Biochemist: This site on the bacterial toxin YdaT domain-containing protein is mostly hydrophobic helical surface, interrupted by lysines and a glutamate. How does a small binder cover the greasy parts while accommodating the charges?

The target sequence is: MINRNQPDPADKHDQIRAAVRAWSASLDNQDVVAGIIVEEWERQGGAGLDFPDDLSRKRQKLFRWLDSDTGYARENIRQLTPAILAVLPMEFRGRLIGQDCFMTRFAAMEKEISEAKQAVMLNAPKHQLVKEVREGIEHLLNMLPGDAVVQVLSGIAAIAPGVM

The starting 79-residue minibinder is: SDPEVEFAKHLLAYFYTFSDALRELIKRGAPQYKISYVQNRGGEYLDELAKYDIKSEEDAEKARQLANQFAEEMRRFLQ

Backbone model:
Amino acid sequence: MINRNQPDPADKHDQIRAAVRAWSASLDNQDVVAGIIVEEWERQGGAGLDFPDDLSRKRQKLFRWLDSDTGYARENIRQLTPAILAVLPMEFRGRLIGQDCFMTRFAAMEKEISEAKQAVMLNAPKHQLVKEVREGIEHLLNMLPGDAVVQVLSGIAAIAPGVM
Amino acid sequence: SDPEVEFAKHLLAYFYTFSDALRELIKRGAPQYKISYVQNRGGEYLDELAKYDIKSEEDAEKARQLANQFAEEMRRFLQ
């Protein structure tokens, strides 16, 4: 059984709801969050989701969709998702990193590792070997948990300049 | 040999190990906690490697030992 405070990883709608609710709780203000999301959605050229001018009614409409399991509500939140992701503070965005984002980052890392393997196999000059290793580090950092990245970045200066 | 080049080669060995471990877990359809384990341990090894002086022949040897240790840990984990 999935805890209501821990979103279902396979359910994008549930993940968006959890992130937006965490953000609004941190501000103790759902109106502000709804206003920011709707403003960004309109800035992105969003159409077809009629939001009233009143901030409290914007909040009511948005959170009704977030809390509903209907196909209509899910589709509306899906349309809002690019705007939500654009304005969602970083500390709440980690809950939304799904398997697709992981596979994209993994593929980028695999590409860089393959290039580094080729440089070694072809006896590439030192500067090219060092360049490929540096690029590999950069992509590998995208595969690490957020707190591990902070620790590694604190120490990475010794690796990156020497590798170069 | 050039300590900077040797250090770079040992970082590559670390990258090979990390990439191969994740690829194998993905291929097996492994549960998320196993992928997270490799990510966490990989980060810890890289953090230690980041403390080393790449111009030091001694630290290049330490980097080789860490890369080998990580490879052994991943080999045991994936068995």

Structural biologist: We can compare a series of variants, each against the best design up to that point, the current lead. All the structures and binding changes are computed predictions, not observations. The binder presents two helices to the site. Residues I mention with numbers of 90 or above are the target's, and the rest are the binder's.

Biochemist: Does Y16T leave binding intact?

Structural biologist: Yes, and it is predicted to improve it. In the binder's first helix, Y16 lies against target I113 and K117, whereas threonine touches only K117. I infer that the aromatic ring is more bulk than this spot comfortably takes. This variant becomes the current lead.

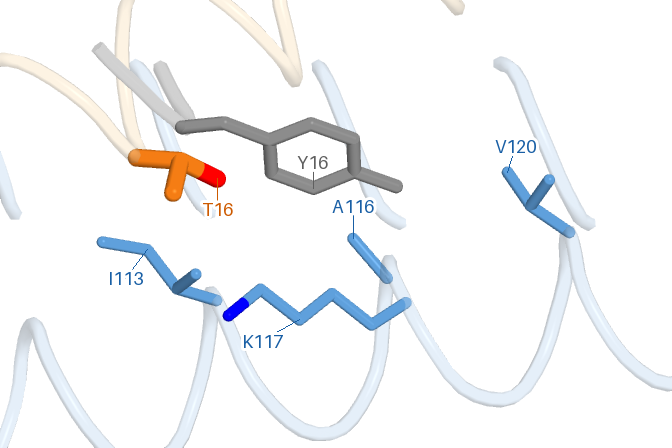
Y16T near target I113, A116, K117 and V120, with the old side chain gray, the new one orange and target residues blue. Here and below, any dashes link polar atoms that lie close in one sampled model; the text goes by what most predictions agree on, which may be fewer bonds.

Biochemist: Might D47I/I54P be expected to bind more poorly?

Structural biologist: No, the prediction is better binding. In the second helix, D47 only grazes target Q151 and V152, while isoleucine settles against both and A148. Loop residue 54 trades target I159 for V163. Replacing a charge with hydrocarbon plausibly suits this largely nonpolar patch, but the credit belongs to the pair. Both substitutions are carried forward.

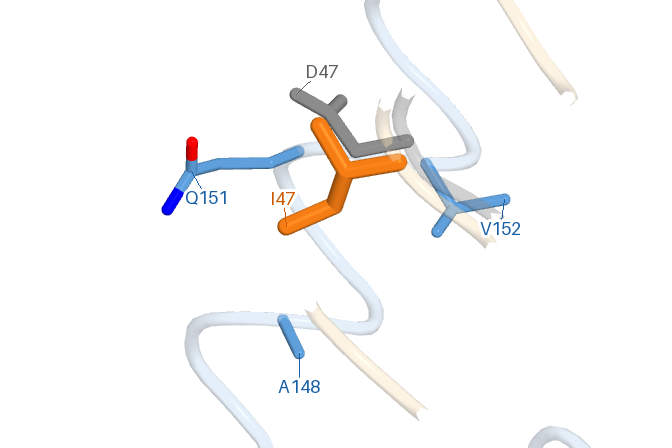
D47I beside target A148, Q151 and V152.

Biochemist: What is the expected outcome of A8F/I47F?

Structural biologist: Probably unchanged binding. Residue 8, in the first helix, keeps target V133 and exchanges L129 for V130 and R134. F47 holds Q151 and V152 but loses A148. Either both rings are tolerated or their effects cancel, and the current lead stays.

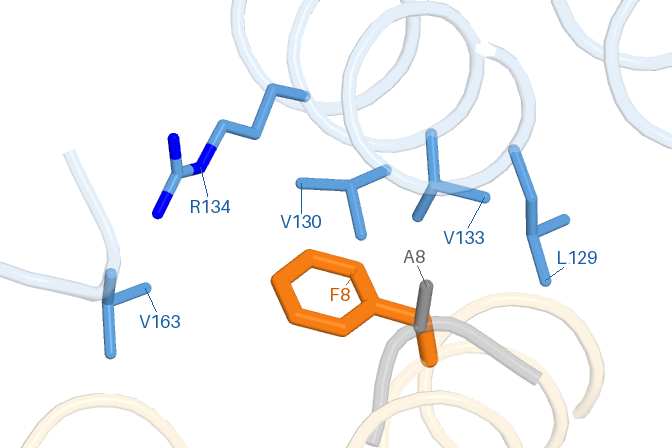
A8F among target L129, V130, V133 and R134.

Biochemist: Does binding survive E4F/S19L intact?

Structural biologist: No, predicted binding is badly impaired. Both first-helix positions gain hydrophobic neighbours: F4 adds target L129, and L19 adds F106 and I113. However, E4's salt bridge to K126 and S19's hydrogen bond to E110 disappear. The extra packing may not repay depriving those charges of partners, though I cannot divide the blame. Neither substitution is kept.

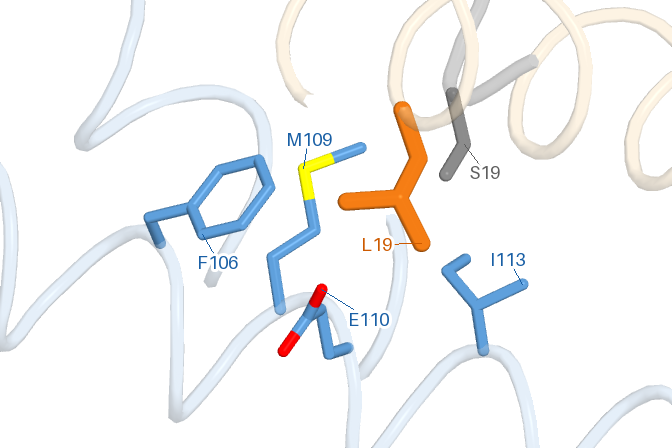
S19L near target F106, M109, E110 and I113.

Biochemist: Would you expect G43A to weaken binding?

Structural biologist: No, modelled binding is similar. G43, in the second helix, sits just within reach of target L144 and A148. Alanine's methyl group makes firmer contact with L144, apparently too small a gain to matter. Glycine stays.

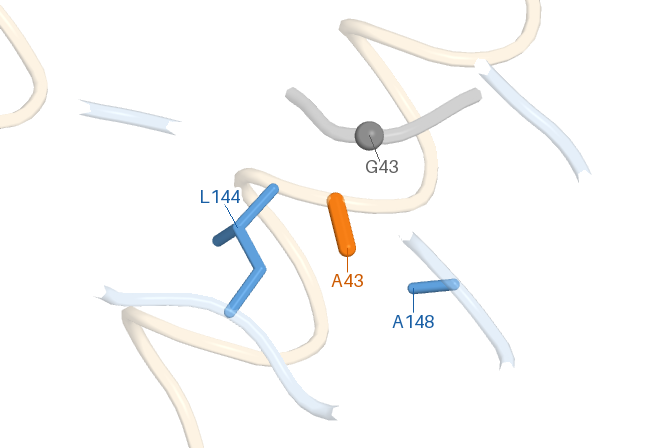
G43A next to target L144 and A148.

Biochemist: What is predicted for Y33K?

Structural biologist: Probably no change in binding. Neither tyrosine nor lysine at this second-helix position touches the target consistently, which would explain why such different chemistry goes unnoticed. The current lead keeps Y33.

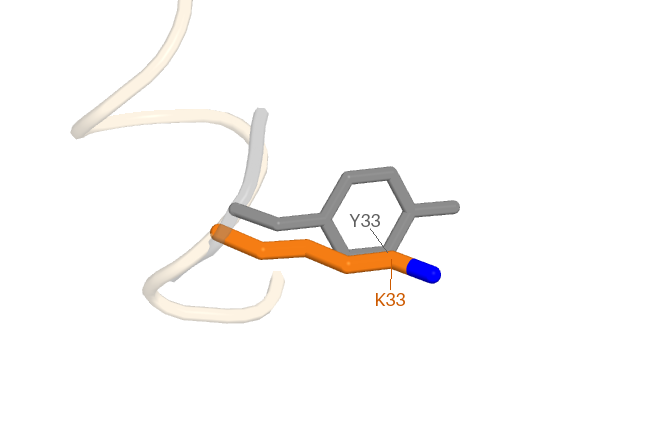
Y33K, with no target residue close enough to be drawn.

Biochemist: Does I35Y preserve binding?

Structural biologist: Yes, predicted binding is essentially untouched. From the second helix, isoleucine and tyrosine both rest against target F102. The larger ring finds no additional partner, and I35 remains.

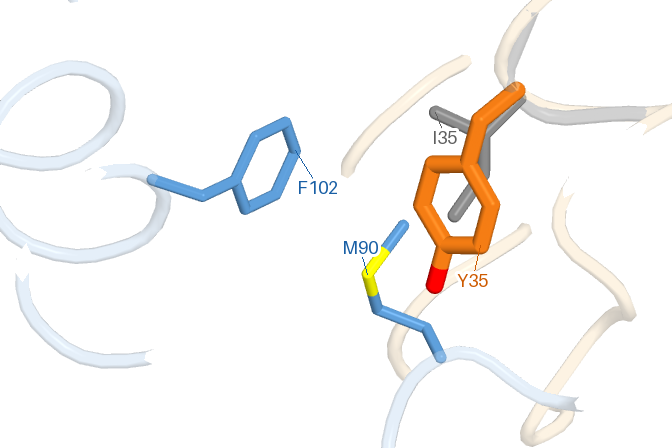
I35Y near target M90 and F102, with the old binder laid onto the new pose.

Biochemist: Might S1D/L12G bind the target more poorly?

Structural biologist: Yes, much poorer binding is expected. Residue 1 has no lasting target contact either way. L12, in the first helix, nestles against target A116, K117 and V120. Glycine loses all of that, and the binder shifts on the target. Glycine also tends to destabilize helices, so I suspect L12G, although the pair doesn't isolate it. The variant is set aside.

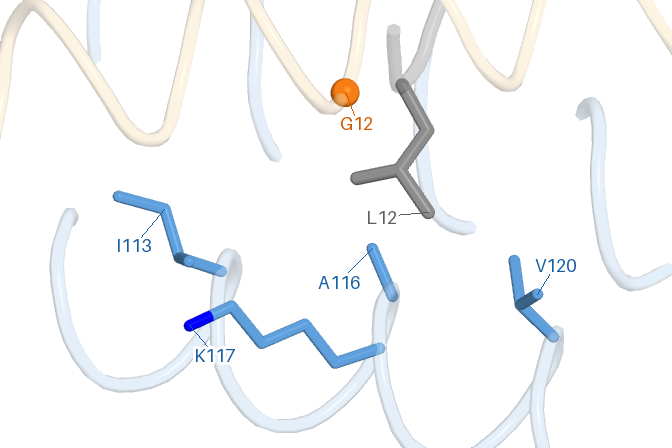
L12G facing target I113, A116, K117 and V120.

Biochemist: What should we expect from L12K?

Structural biologist: Probably greatly diminished binding. The prediction gives no reliable placement for the binder, so I cannot describe new contacts. Leucine's surroundings suggest a reason: lysine would bring a positive charge against nonpolar target A116 and V120, close to the positive K117. L12 stays.

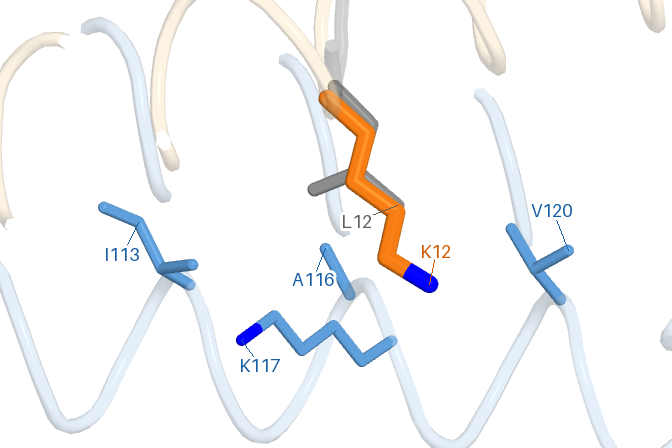
L12K with target I113, A116, K117 and V120.

Biochemist: Does F18M/R23N leave binding intact?

Structural biologist: No, it is predicted to impair binding. In the first helix, F18 spans target M109, L140, M143 and L144, while methionine retains only L140. N23 still touches F106 but cannot replace arginine's salt bridge to E110. Either loss could account for the decline, and neither substitution is adopted.

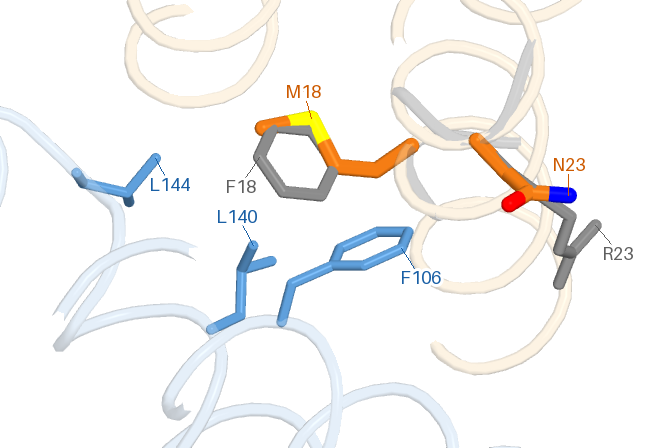
F18M/R23N near target F106, L140 and L144, with the old binder laid onto the new pose.

Biochemist: Is L22F/A50F likely to bind less well?

Structural biologist: Yes, far less well in the prediction. F22, on the first helix, adds target F102 and M143 to its F106 contact. F50, on the second, meets I137 and I156 instead of V152. Meanwhile, binder F18 loses M143 and binder R23 loses F106. The new rings may be crowding out their neighbours, and the current lead stands.

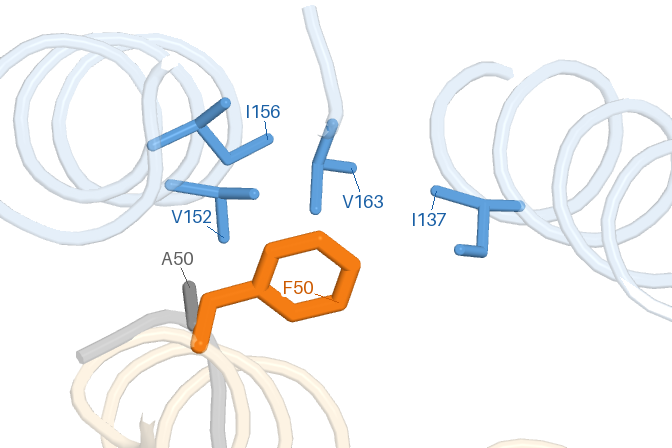
A50F among target I137, V152, I156 and V163.

Biochemist: What is the expected outcome of A50I/K51L?

Structural biologist: Probably much weaker binding. In the current lead, A50 sits against target V152 and K51 just brushes I159. The variant has no dependable bound arrangement to inspect. Together with A50F, it hints that position 50 has little room, but each enlargement comes with another substitution. A50 and K51 remain.

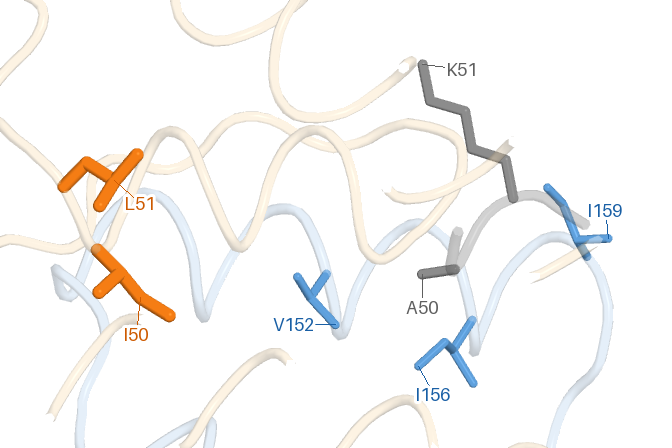
A50I/K51L near target V152, I156 and I159, with the variant laid onto the earlier design's pose.

Biochemist: Does binding hold up with I35L?

Structural biologist: Yes, computed binding is about the same. Leucine contacts target M90 in place of F102, exchanging one hydrophobic partner for another. As with tyrosine, the position seems permissive, and isoleucine is retained.

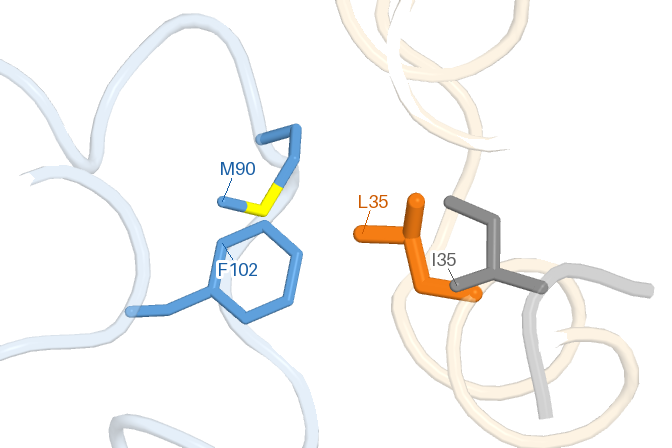
I35L beside target M90 and F102.

Biochemist: Might T16W/I26W be a poorer binder?

Structural biologist: Yes, a large loss is expected. W16 regains the target I113 contact that tyrosine has. Further along the first helix, W26 keeps F102 and picks up Q99 and M103, but leaves F106. Binder L12 also trades K117 for V133. The result fits a dislike of large rings at 16, although W26 could equally be responsible. Neither is carried forward.

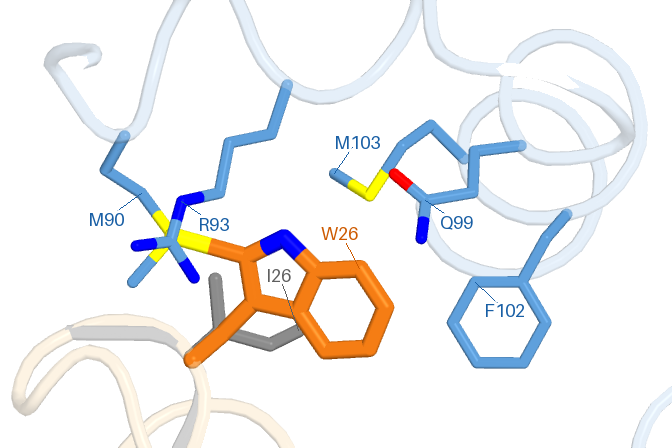
I26W near target Q99, F102 and M103, with the old binder laid onto the new pose.

Biochemist: What does the prediction say for F15A?

Structural biologist: Probably greatly improved binding. F15, in the first helix, touches target I113, V133, G136, I137 and L140, and alanine keeps only I113. Elsewhere, binder Y14 gains I137 and binder L46 gains L141. My inference is that the rigid ring fits awkwardly between the proteins despite its many neighbours. F15A joins the current lead.

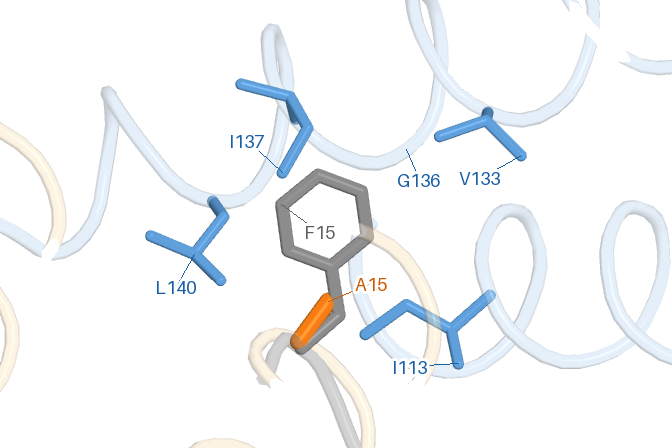
F15A facing target I113, V133, G136, I137 and L140.

Biochemist: Does A15M then leave binding intact?

Structural biologist: Yes, it is predicted to be essentially untouched. Methionine reaches the same target residues as phenylalanine, and the new Y14 and L46 contacts vanish. So neither small size nor those contacts alone explain alanine's advantage over phenylalanine. A flexible chain can presumably adapt where a flat ring cannot. A15 stays.

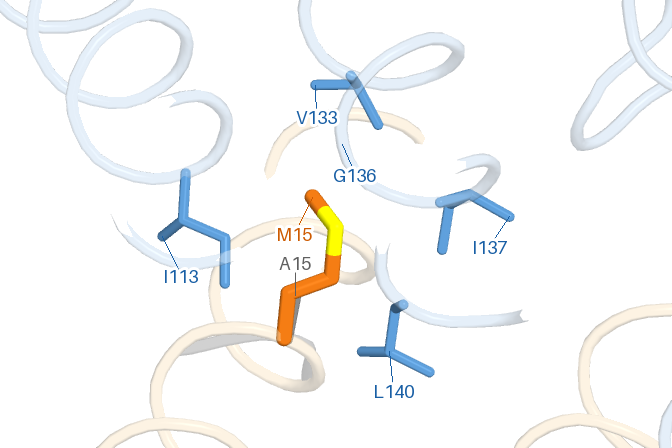
A15M facing target I113, V133, G136, I137 and L140.

Biochemist: Would L12R be expected to reduce binding?

Structural biologist: Yes, a severe reduction is predicted. L12 lies against target A116 and K117 in the current lead, and with arginine the binder's position becomes uncertain. As with lysine, a long aliphatic stem apparently cannot make up for a positive tip here. Leucine is kept.

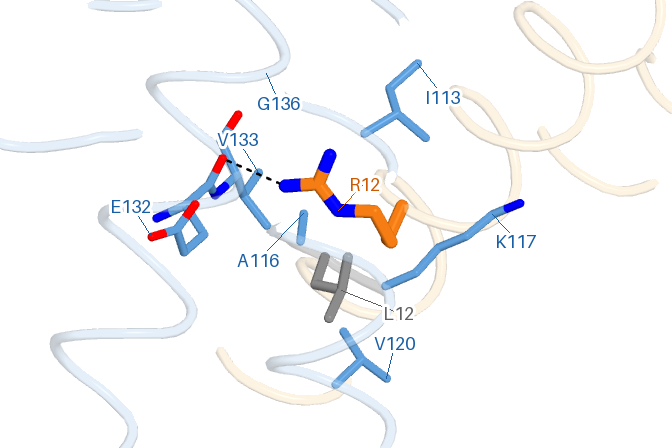
L12R with target I113, A116, K117, V120, E132 and V133.

Biochemist: What is the likely effect of Q32E?

Structural biologist: Predicted binding is unchanged. This second-helix residue makes no persistent target contact as either amide or acid, so the added charge has no evident partner. Q32 remains.

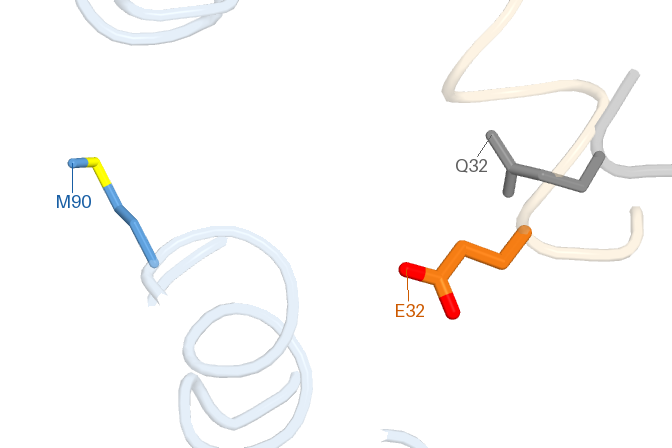
Q32E near target M90.

Biochemist: Which design ranks best overall?

Structural biologist: The one carrying F15A/Y16T/D47I/I54P. It is predicted to bind far better than the start, with a confidently modelled interface.

Its sequence is: SDPEVEFAKHLLAYATTFSDALRELIKRGAPQYKISYVQNRGGEYLIELAKYDPKSEEDAEKARQLANQFAEEMRRFLQ

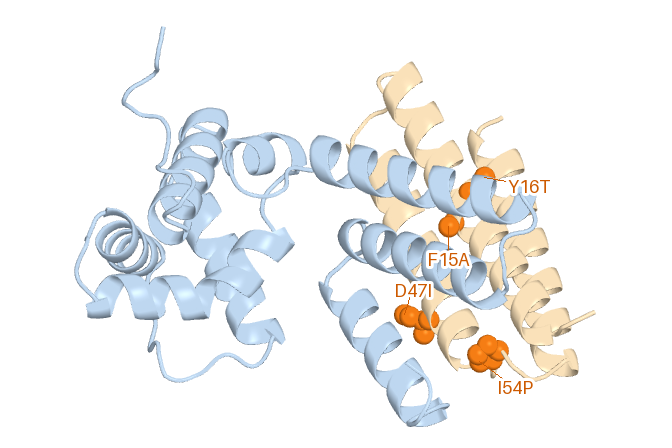
The whole final complex, with the target pale blue, the binder pale orange and side chains that differ from the start as orange spheres.

Biochemist: So what does this target want from a binder?

Structural biologist: The predictions favor a hydrophobic face of well-matched shape. On the binder's first helix, that means leucine at 12 against target A116 and K117, phenylalanine at 18 against M109, L140, M143 and L144, and aliphatic L22 and I26 around F106. They prefer alanine or methionine to phenylalanine at 15, and threonine to tyrosine at 16. On the second helix, they favor nonpolar L46 and I47 and a small A50 around target A148, Q151 and V152, with proline in the following loop. Charges are best paired, as binder D2 and E4 are with target K126, and binder R23 with target E110. Positions 32, 33, 35 and 43 tolerate the substitutions tried.

The clearest things to avoid are a positive charge at 12 and those aromatic rings at 15 and 16. With less certainty, because the substitutions come in pairs, the predictions also disfavor glycine at 12, giving up the salt bridges or the F18 ring, and adding bulk at 22, 26 or 50.